# Fitting a minibinder to RusA

How can a small helical protein hold a surface that is partly oily and partly charged? The site on RusA from Planktothrix combines an exposed tryptophan and small hydrophobic residues with acidic side chains and a loop of backbone hydrogen-bonding groups. A binder has to cover the nonpolar patch while giving the polar groups suitable partners.

Target sequence: MIEKLIFPLPPSLNKIIASARSNPYKSAADKKAWTEDCEAICWGKTQFHSKVWLEVYWYLKRQIDPADNLPATLKPILDGMVRAEIIVDDSMKIIQPPIVTWFKVHKGESYVKVLVSDAPIYLGEPIKLPSILALRD

Starting binder, 72 residues: SQEELQPEFLAIAQQGARELRAVKSKAELRAVLKKERLAMQEMQRRGLESADVQKVVNKILAPLVHQQMANQ

Predicted structure:
């Protein structure tokens, strides 16, 4: 089973740091609002009660340093998914190592697509993970 | 207890739906969402099963929430 979730792009790490230094009370309120917005997007979506495989796709209208800044955009998304009970929690016991990638978009705003599955997936398709014994042969 | 909790939560969700139709900003939308989230938590604490809570959310609230998220 695969669920697709679309989120507006949360703030990058650099934006979080700058906001926290200039106005920490507004920064805390904005962080809470982002989590609440992500939670609301998850309402009515498929719920998973097992470990999950995620795929995260960033669609970026502007160039952002992806190594340092994009992972921070996942925090309100994952918190929102947990609060809406899409996933049990965001621990390593539940979330298997995710596949992540990014693309440039030429029209519209930046956004994040998240695929959630109760089975291993690759680029939106179910896969069969190889056995360690099979790999030896 | 389920016989009392289900109609009680349905009434709360129906009022939330009326409030969602009237929101004019993201701030108002978030206020309604917070109220409904607290109501869901309270119903679950009182013993309403999560599946029954989600059934009401999916039928009554989620479509309006998604509509208002797009409008604001």
């Amino acid at each position: 089973m695969i669920e697709k979730l679309i989120f507006p792009l949360p703030p990058s790490l650099n934006k979080i740091i700058a906001s926290a230094r200039s106005n920490p009370y507004k920064s805390a309120a904005d962080k809470k609002a982002w989590t609440e917005d992500c939670e609301a997007i998850c309402w009515g979506k498929t719920q998973f009660h097992s470990k999950v495989w995620l795929e995260v796709y960033w669609y970026l209208k502007r160039q952002i340093d992806p190594a340092d800044n994009l992972p921070a955009t996942l925090k309100p998304i994952l918190d929102g998914m947990v609060r809406a009970e899409i996933i049990v929690d965001d621990s390593m016991k539940i979330i298997q190592p995710p596949i992540v990638t990014w693309f440039k978009v030429h029209k519209g705003e930046s956004y994040v697509k998240v695929l959630v599955s109760d089975a291993p997936i690759y680029l939106g398709e179910p896969i069969k993970l190889p056995s360690i014994l099979a790999l030896r042969d | 207890s389920q016989e009392e909790l289900q109609p009680e939560f349905l009434a709360i969700a129906q009022q939330g739906a009326r409030e969602l139709r009237a929101v004019k900003s993201k701030a108002e939308l978030r206020a309604v969402l917070k109220k409904e989230r607290l109501a869901m938590q309270e119903m679950q604490r009182r013993g309403l099963e999560s599946a029954d809570v989600q059934k009401v959310v999916n039928k009554i609230l989620a479509p309006l929430v998604h509509q208002q998220m797009a409008n604001q």

The binder approaches with its second and third helices. Each variant is compared with the parent, the best design up to that point. All structures and outcomes come from comparing computed models, and none is measured.

## V57→A

Should V57→A be avoided?

Prediction: Not necessarily; it is about neutral, and the parent stays. V57, in binder helix 3, rests against target W43, and the smaller alanine still reaches it. Elsewhere, binder R37 gains a salt bridge to target D37 while binder L33 loses touch with W43. The full bulk of valine seems unnecessary here.

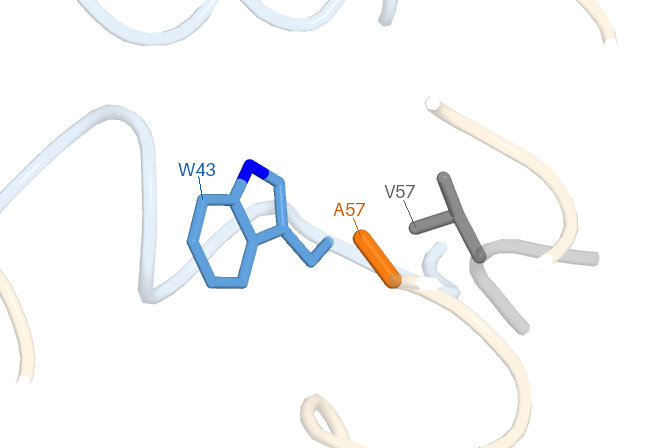
V57→A beside target W43, with the old side chain gray, the new one orange and target residues blue. In every panel, a dashed line is a polar contact in that particular model; the text follows the consensus of the predictions, so the two can differ.

## A62→E

Does A62→E bring about stronger binding than the parent's?

Prediction: No, binding weakens. A62, also in helix 3, sets its methyl group against target W43. With glutamate, the model finds no reliable placement for the binder. A longer, charged side chain probably fits poorly so close to the ring.

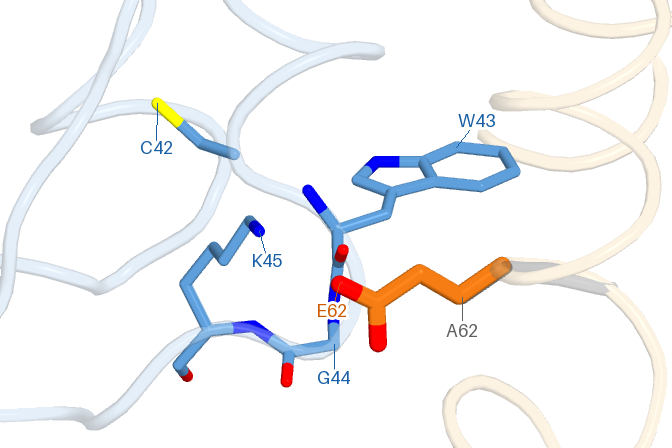
A62→E on the parent's pose, with target C42, W43, G44 and K45.

## E36→K and A62→V

Is this binder improved by E36→K with A62→V?

Prediction: It appears not; binding worsens. Binder E36, in helix 2, only grazes target W43, while A62 packs against it. The variant has no dependable pose. Valine keeps position 62 nonpolar, so crowding is a possibility, but the charge reversal could also be responsible.

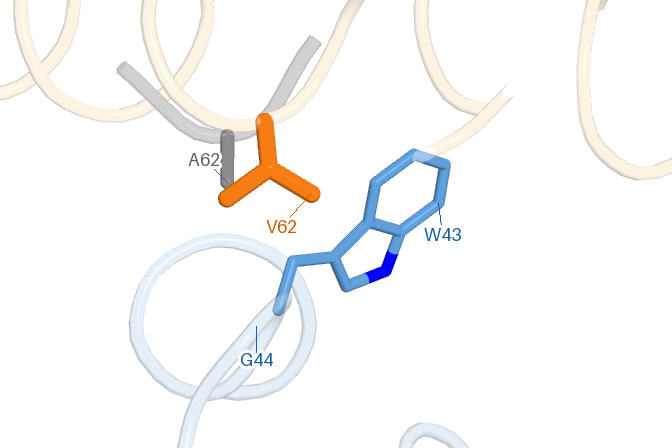
A62→V beside target W43 and G44.

## L61→A

True or false: would the L61→A variant outperform the parent?

Prediction: False, it would underperform. L61 is another helix 3 residue covering target W43, and with alanine the binder's position becomes uncertain. Unlike position 57, this one seems to need its reach, perhaps because shortening it leaves part of the ring uncovered.

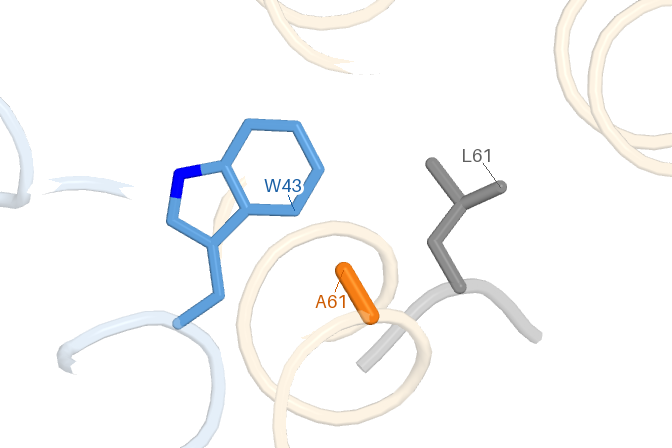
L61→A on the parent's pose, with target W43.

## Q44→K and H66→W

Does binding rise after Q44→K and H66→W?

Prediction: No, it falls. Binder Q44, in helix 2, hardly reaches target E85, whereas H66, in helix 3, hydrogen-bonds to the backbone of target I41 and W43. No clear pose emerges for the variant. Tryptophan is larger and presents its NH differently, which could disrupt those bonds, though the two mutations are not separated here.

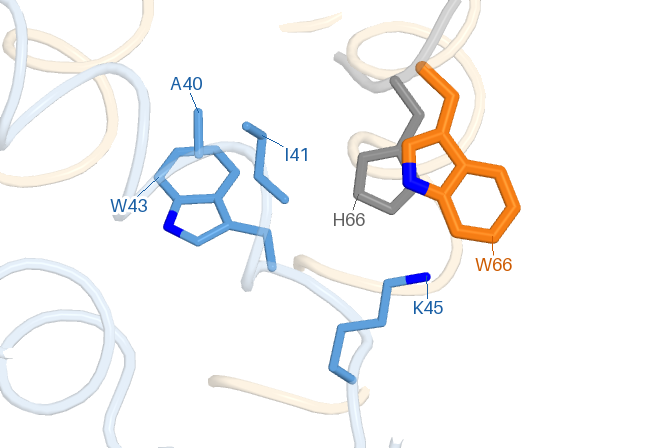
H66→W on the parent's pose, with target A40, I41, W43 and K45.

## L33→R

Should L33→R be avoided?

Prediction: Yes, binding drops. Binder L33, in helix 2, lies against target A40 and W43, and the arginine variant cannot be placed with confidence. Acidic target residues are nearby, but putting a charge on this nonpolar patch probably costs more than they can repay.

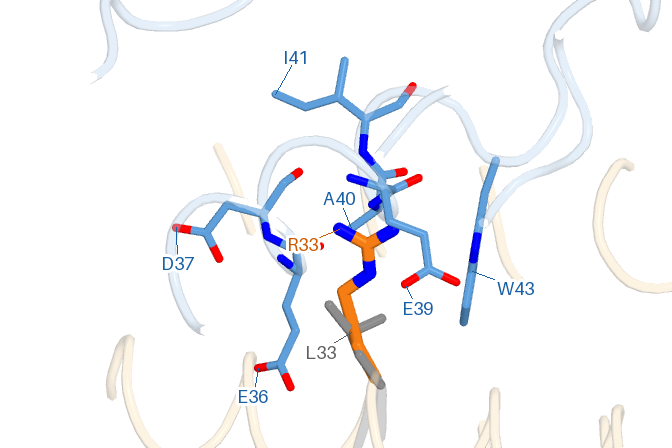
L33→R on the parent's pose, with target E36, D37, E39, A40, I41 and W43.

## L61→F

Does L61→F give stronger binding than the parent's?

Prediction: No, binding weakens. Phenylalanine might be expected to stack on target W43, yet leucine's contact gives way to an unresolved pose. Since alanine also fares worse, binder position 61 seems to need a particular size and shape as well as hydrophobicity.

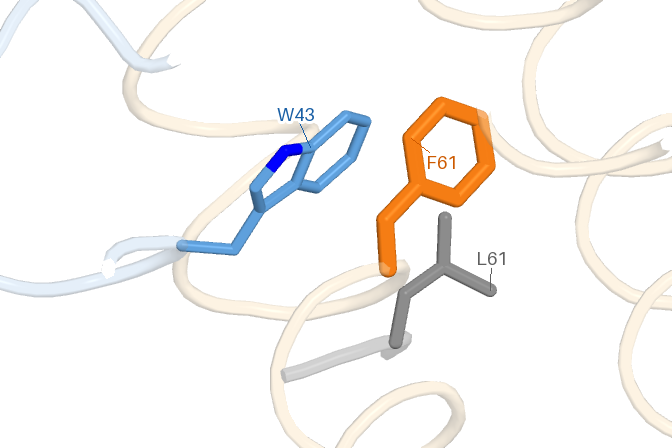
L61→F beside target W43.

## N58→W and L61→E

Is the binder improved by N58→W with L61→E?

Prediction: It appears not; binding worsens. N58, in binder helix 3, touches target G44 and hydrogen-bonds to its backbone, while L61 covers W43. The model settles on no arrangement for the variant. Either a bulky ring against the loop or a charge against W43 could explain that.

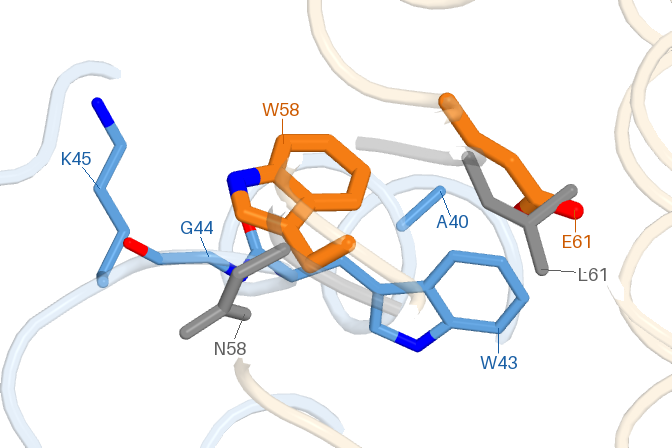
N58→W and L61→E on the parent's pose, with target A40, W43, G44 and K45.

## V65→Y

True or false: would V65→Y outperform the parent?

Prediction: False, it would do worse. V65, in binder helix 3, fits against target A40 and W43. With tyrosine, the docking is unreliable. The small target alanine lets the helix come close, which may leave too little room for an aromatic ring.

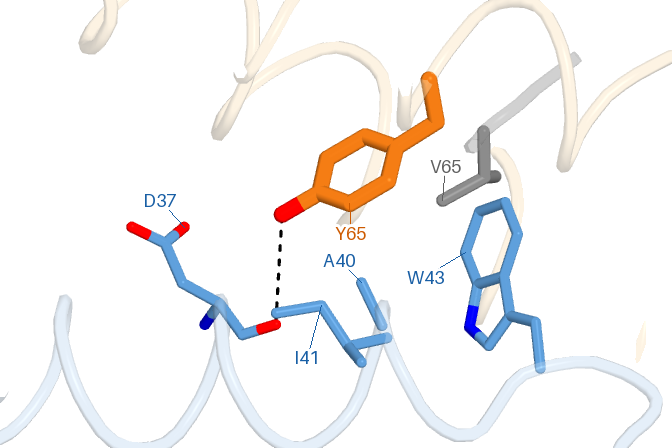
V65→Y beside target D37, A40, I41 and W43.

## Q54→I and A62→N

Does binding rise after Q54→I and A62→N?

Prediction: No, it falls. Q54, in binder helix 3, leans on target Q47, and A62 meets W43. Neither replacement has contacts that can be trusted, and neither can be blamed alone. Still, all three variants that enlarge position 62 fare worse, suggesting a tight space.

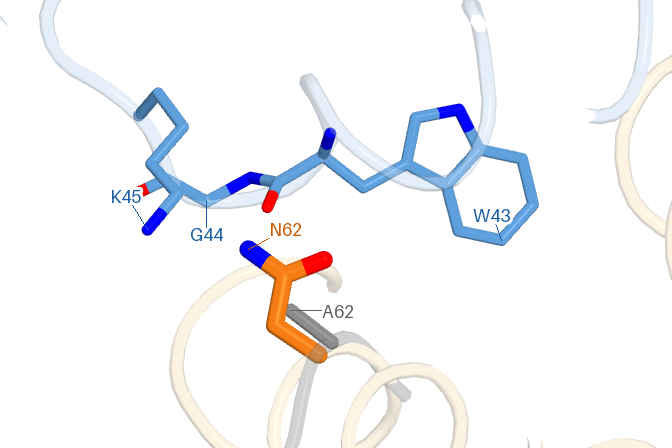
A62→N on the parent's pose, with target W43, G44 and K45.

## R30→M and R37→L

Should the pair R30→M and R37→L be avoided?

Prediction: Yes, binding drops. In binder helix 2, R30 touches target A33 and forms a salt bridge with D37, while R37 pairs with target E36 and E39. The variant lacks a convincing pose. Removing both charges relieves R37's proximity to target R83, but probably leaves the acidic stretch without partners.

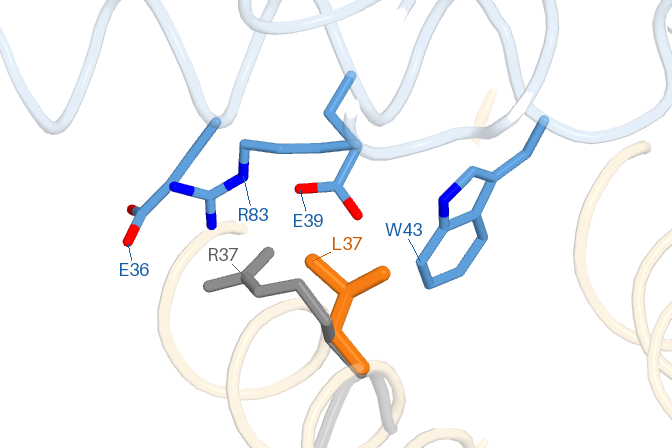
R37→L on the parent's pose, with target E36, E39, W43 and R83.

## H66→F and M69→R

Do H66→F and M69→R bring about stronger binding?

Prediction: No, binding weakens. Binder H66 makes backbone hydrogen bonds, and M69, further along helix 3, lies on target D37 and I41. The variant's placement is uncertain. Phenylalanine cannot replace histidine's hydrogen bonds, and arginine may suit D37 better than it suits I41, so either mutation could be at fault.

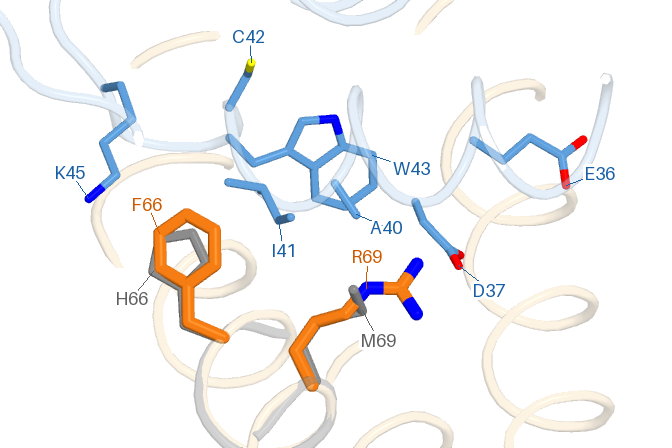
H66→F and M69→R on the parent's pose, with target E36, D37, A40, I41, C42, W43 and K45.

## L33→M

Is the binder improved by L33→M?

Prediction: It appears so, by a large margin, and this variant becomes the parent. Methionine keeps leucine's contacts with target A40 and W43 and also reaches E39. Binder H66 meanwhile trades its backbone hydrogen bond from target I41 to A40. A flexible side chain that, unlike arginine, stays uncharged may let the helices seat better.

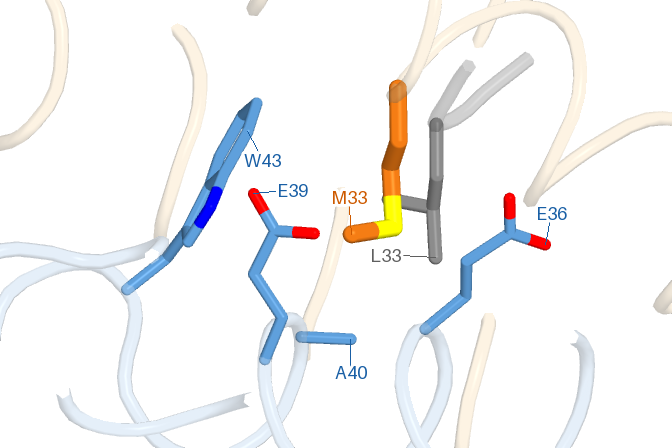
L33→M beside target E36, E39, A40 and W43.

## R30→I and L61→A

True or false: would R30→I with L61→A outperform the new parent?

Prediction: False, it would fall far short. Binder R30 now touches target A33 and E36 and still pairs with D37, while L61 covers W43. The variant has no trustworthy pose. L61→A is already unfavorable alone in the starting design, so the cost of giving up the salt bridge remains unknown.

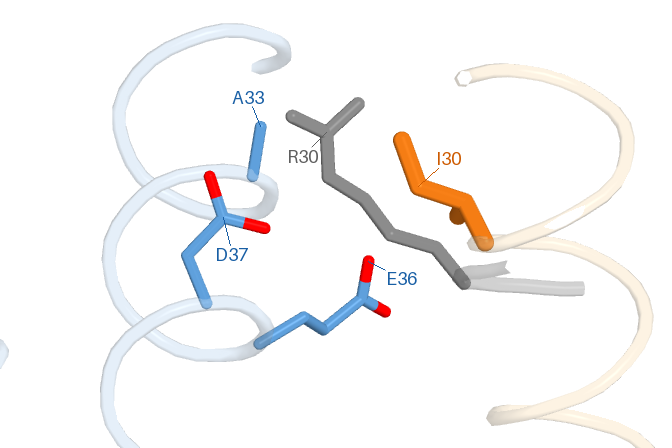
R30→I on the parent's pose, with target A33, E36 and D37.

## Q44→H and V57→L

Does binding rise after Q44→H and V57→L?

Prediction: No, it falls steeply. In this parent, binder Q44 hydrogen-bonds to target E85, and V57 rests on W43. The model cannot place the variant reliably. Histidine may miss E85, or leucine may crowd a position that tolerates shrinking to alanine; this pair cannot tell us which.

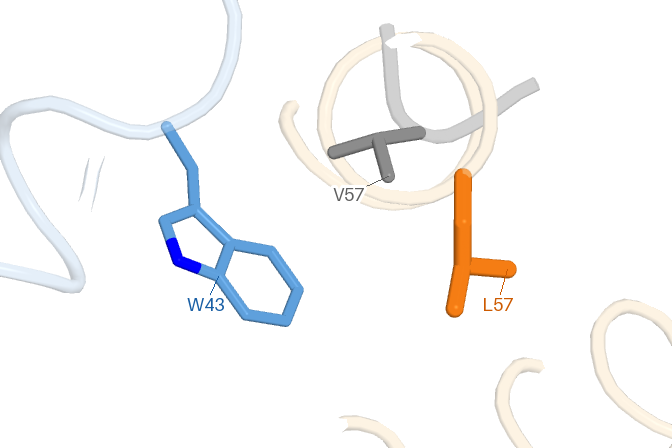
V57→L beside target W43.

## Q44→K and Q54→R

Should Q44→K with Q54→R be avoided?

Prediction: No, it boosts binding, and both mutations carry forward. Binder K44 turns the hydrogen bond with target E85 into a salt bridge, although binder S50 loses its own bond to E85. R54 keeps the contact with target Q47 and adds hydrogen bonds to the backbone of K45 and A84.

Long, positive side chains plausibly suit these acidic and backbone oxygens, but the credit belongs to the pair. Lysine's presence here also points to H66→W as the likelier problem earlier, though the parent differs.

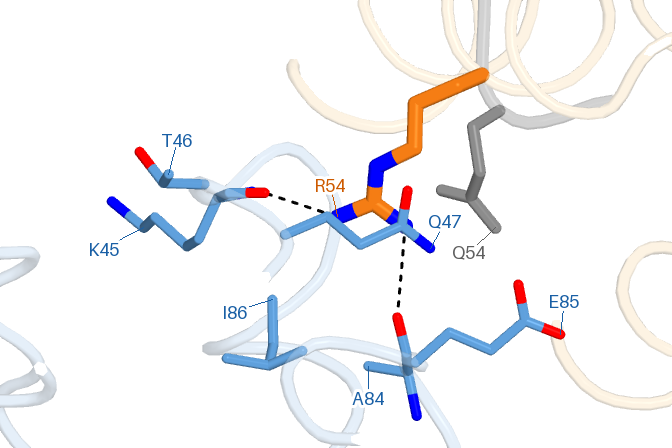
Q54→R beside target K45, T46, Q47, A84, E85 and I86.

## M33→I and S50→N

Do M33→I and S50→N bring about stronger binding than the parent's?

Prediction: Yes, stronger binding results, and both are kept. Binder I33 gives up methionine's contact with target E39 but retains A40 and W43. In helix 3, S50 has no steady partner, whereas N50 hydrogen-bonds to target Q47. Binder E36 also comes to rest on W43, and binder R37 on target R83.

The longer amide and the repacking could each contribute. Evidently, reaching E39 from position 33 is not essential.

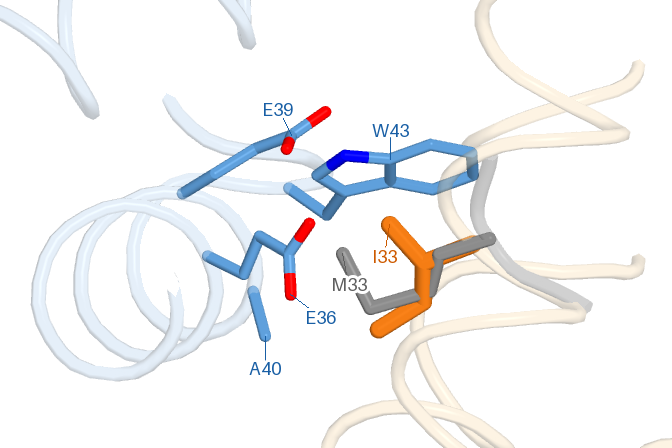
M33→I beside target E36, E39, A40 and W43.

## What RusA wants from a binder

The best design overall carries L33→I, Q44→K, S50→N and Q54→R. Its predicted binding is far better than that of the starting design, and its interface is modelled with confidence.

Final binder: SQEELQPEFLAIAQQGARELRAVKSKAELRAVIKKERLAMQEMKRRGLENADVRKVVNKILAPLVHQQMANQ

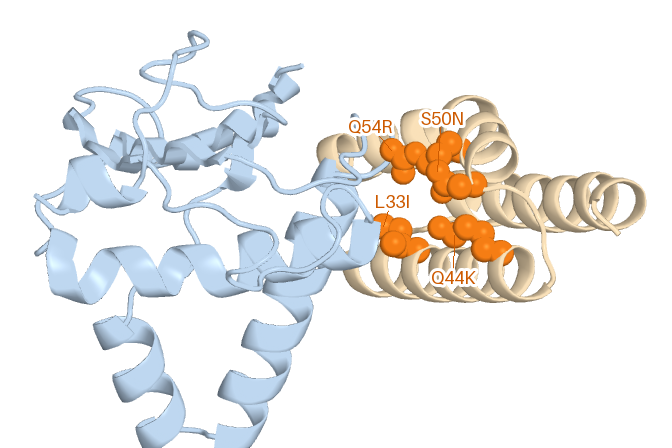
The final complex, with the target pale blue, the binder pale orange and the side chains that differ from the start as orange spheres.

The predictions favor a close, mostly aliphatic fit around target W43 and A40. On the binder, this means methionine or isoleucine at 33, leucine at 61, alanine at 62 and valine at 65, with valine or alanine at 57. H66 ties this patch to the target backbone, with N58 and M69 packing alongside, although these three are only ever changed in pairs with other mutations.

Around the rim, the favored design supplies positive charges and hydrogen-bond donors: binder R30 for target D37, R37 for E39, K44 for E85, N50 for Q47 and R54 for the K45 backbone. This support also comes from paired mutations, so individual contributions are uncertain.

The predictions argue against placing charge on the nonpolar patch, putting aromatic rings at binder positions 61 or 65, shortening L61, enlarging A62, or removing both arginines that face the acidic helix.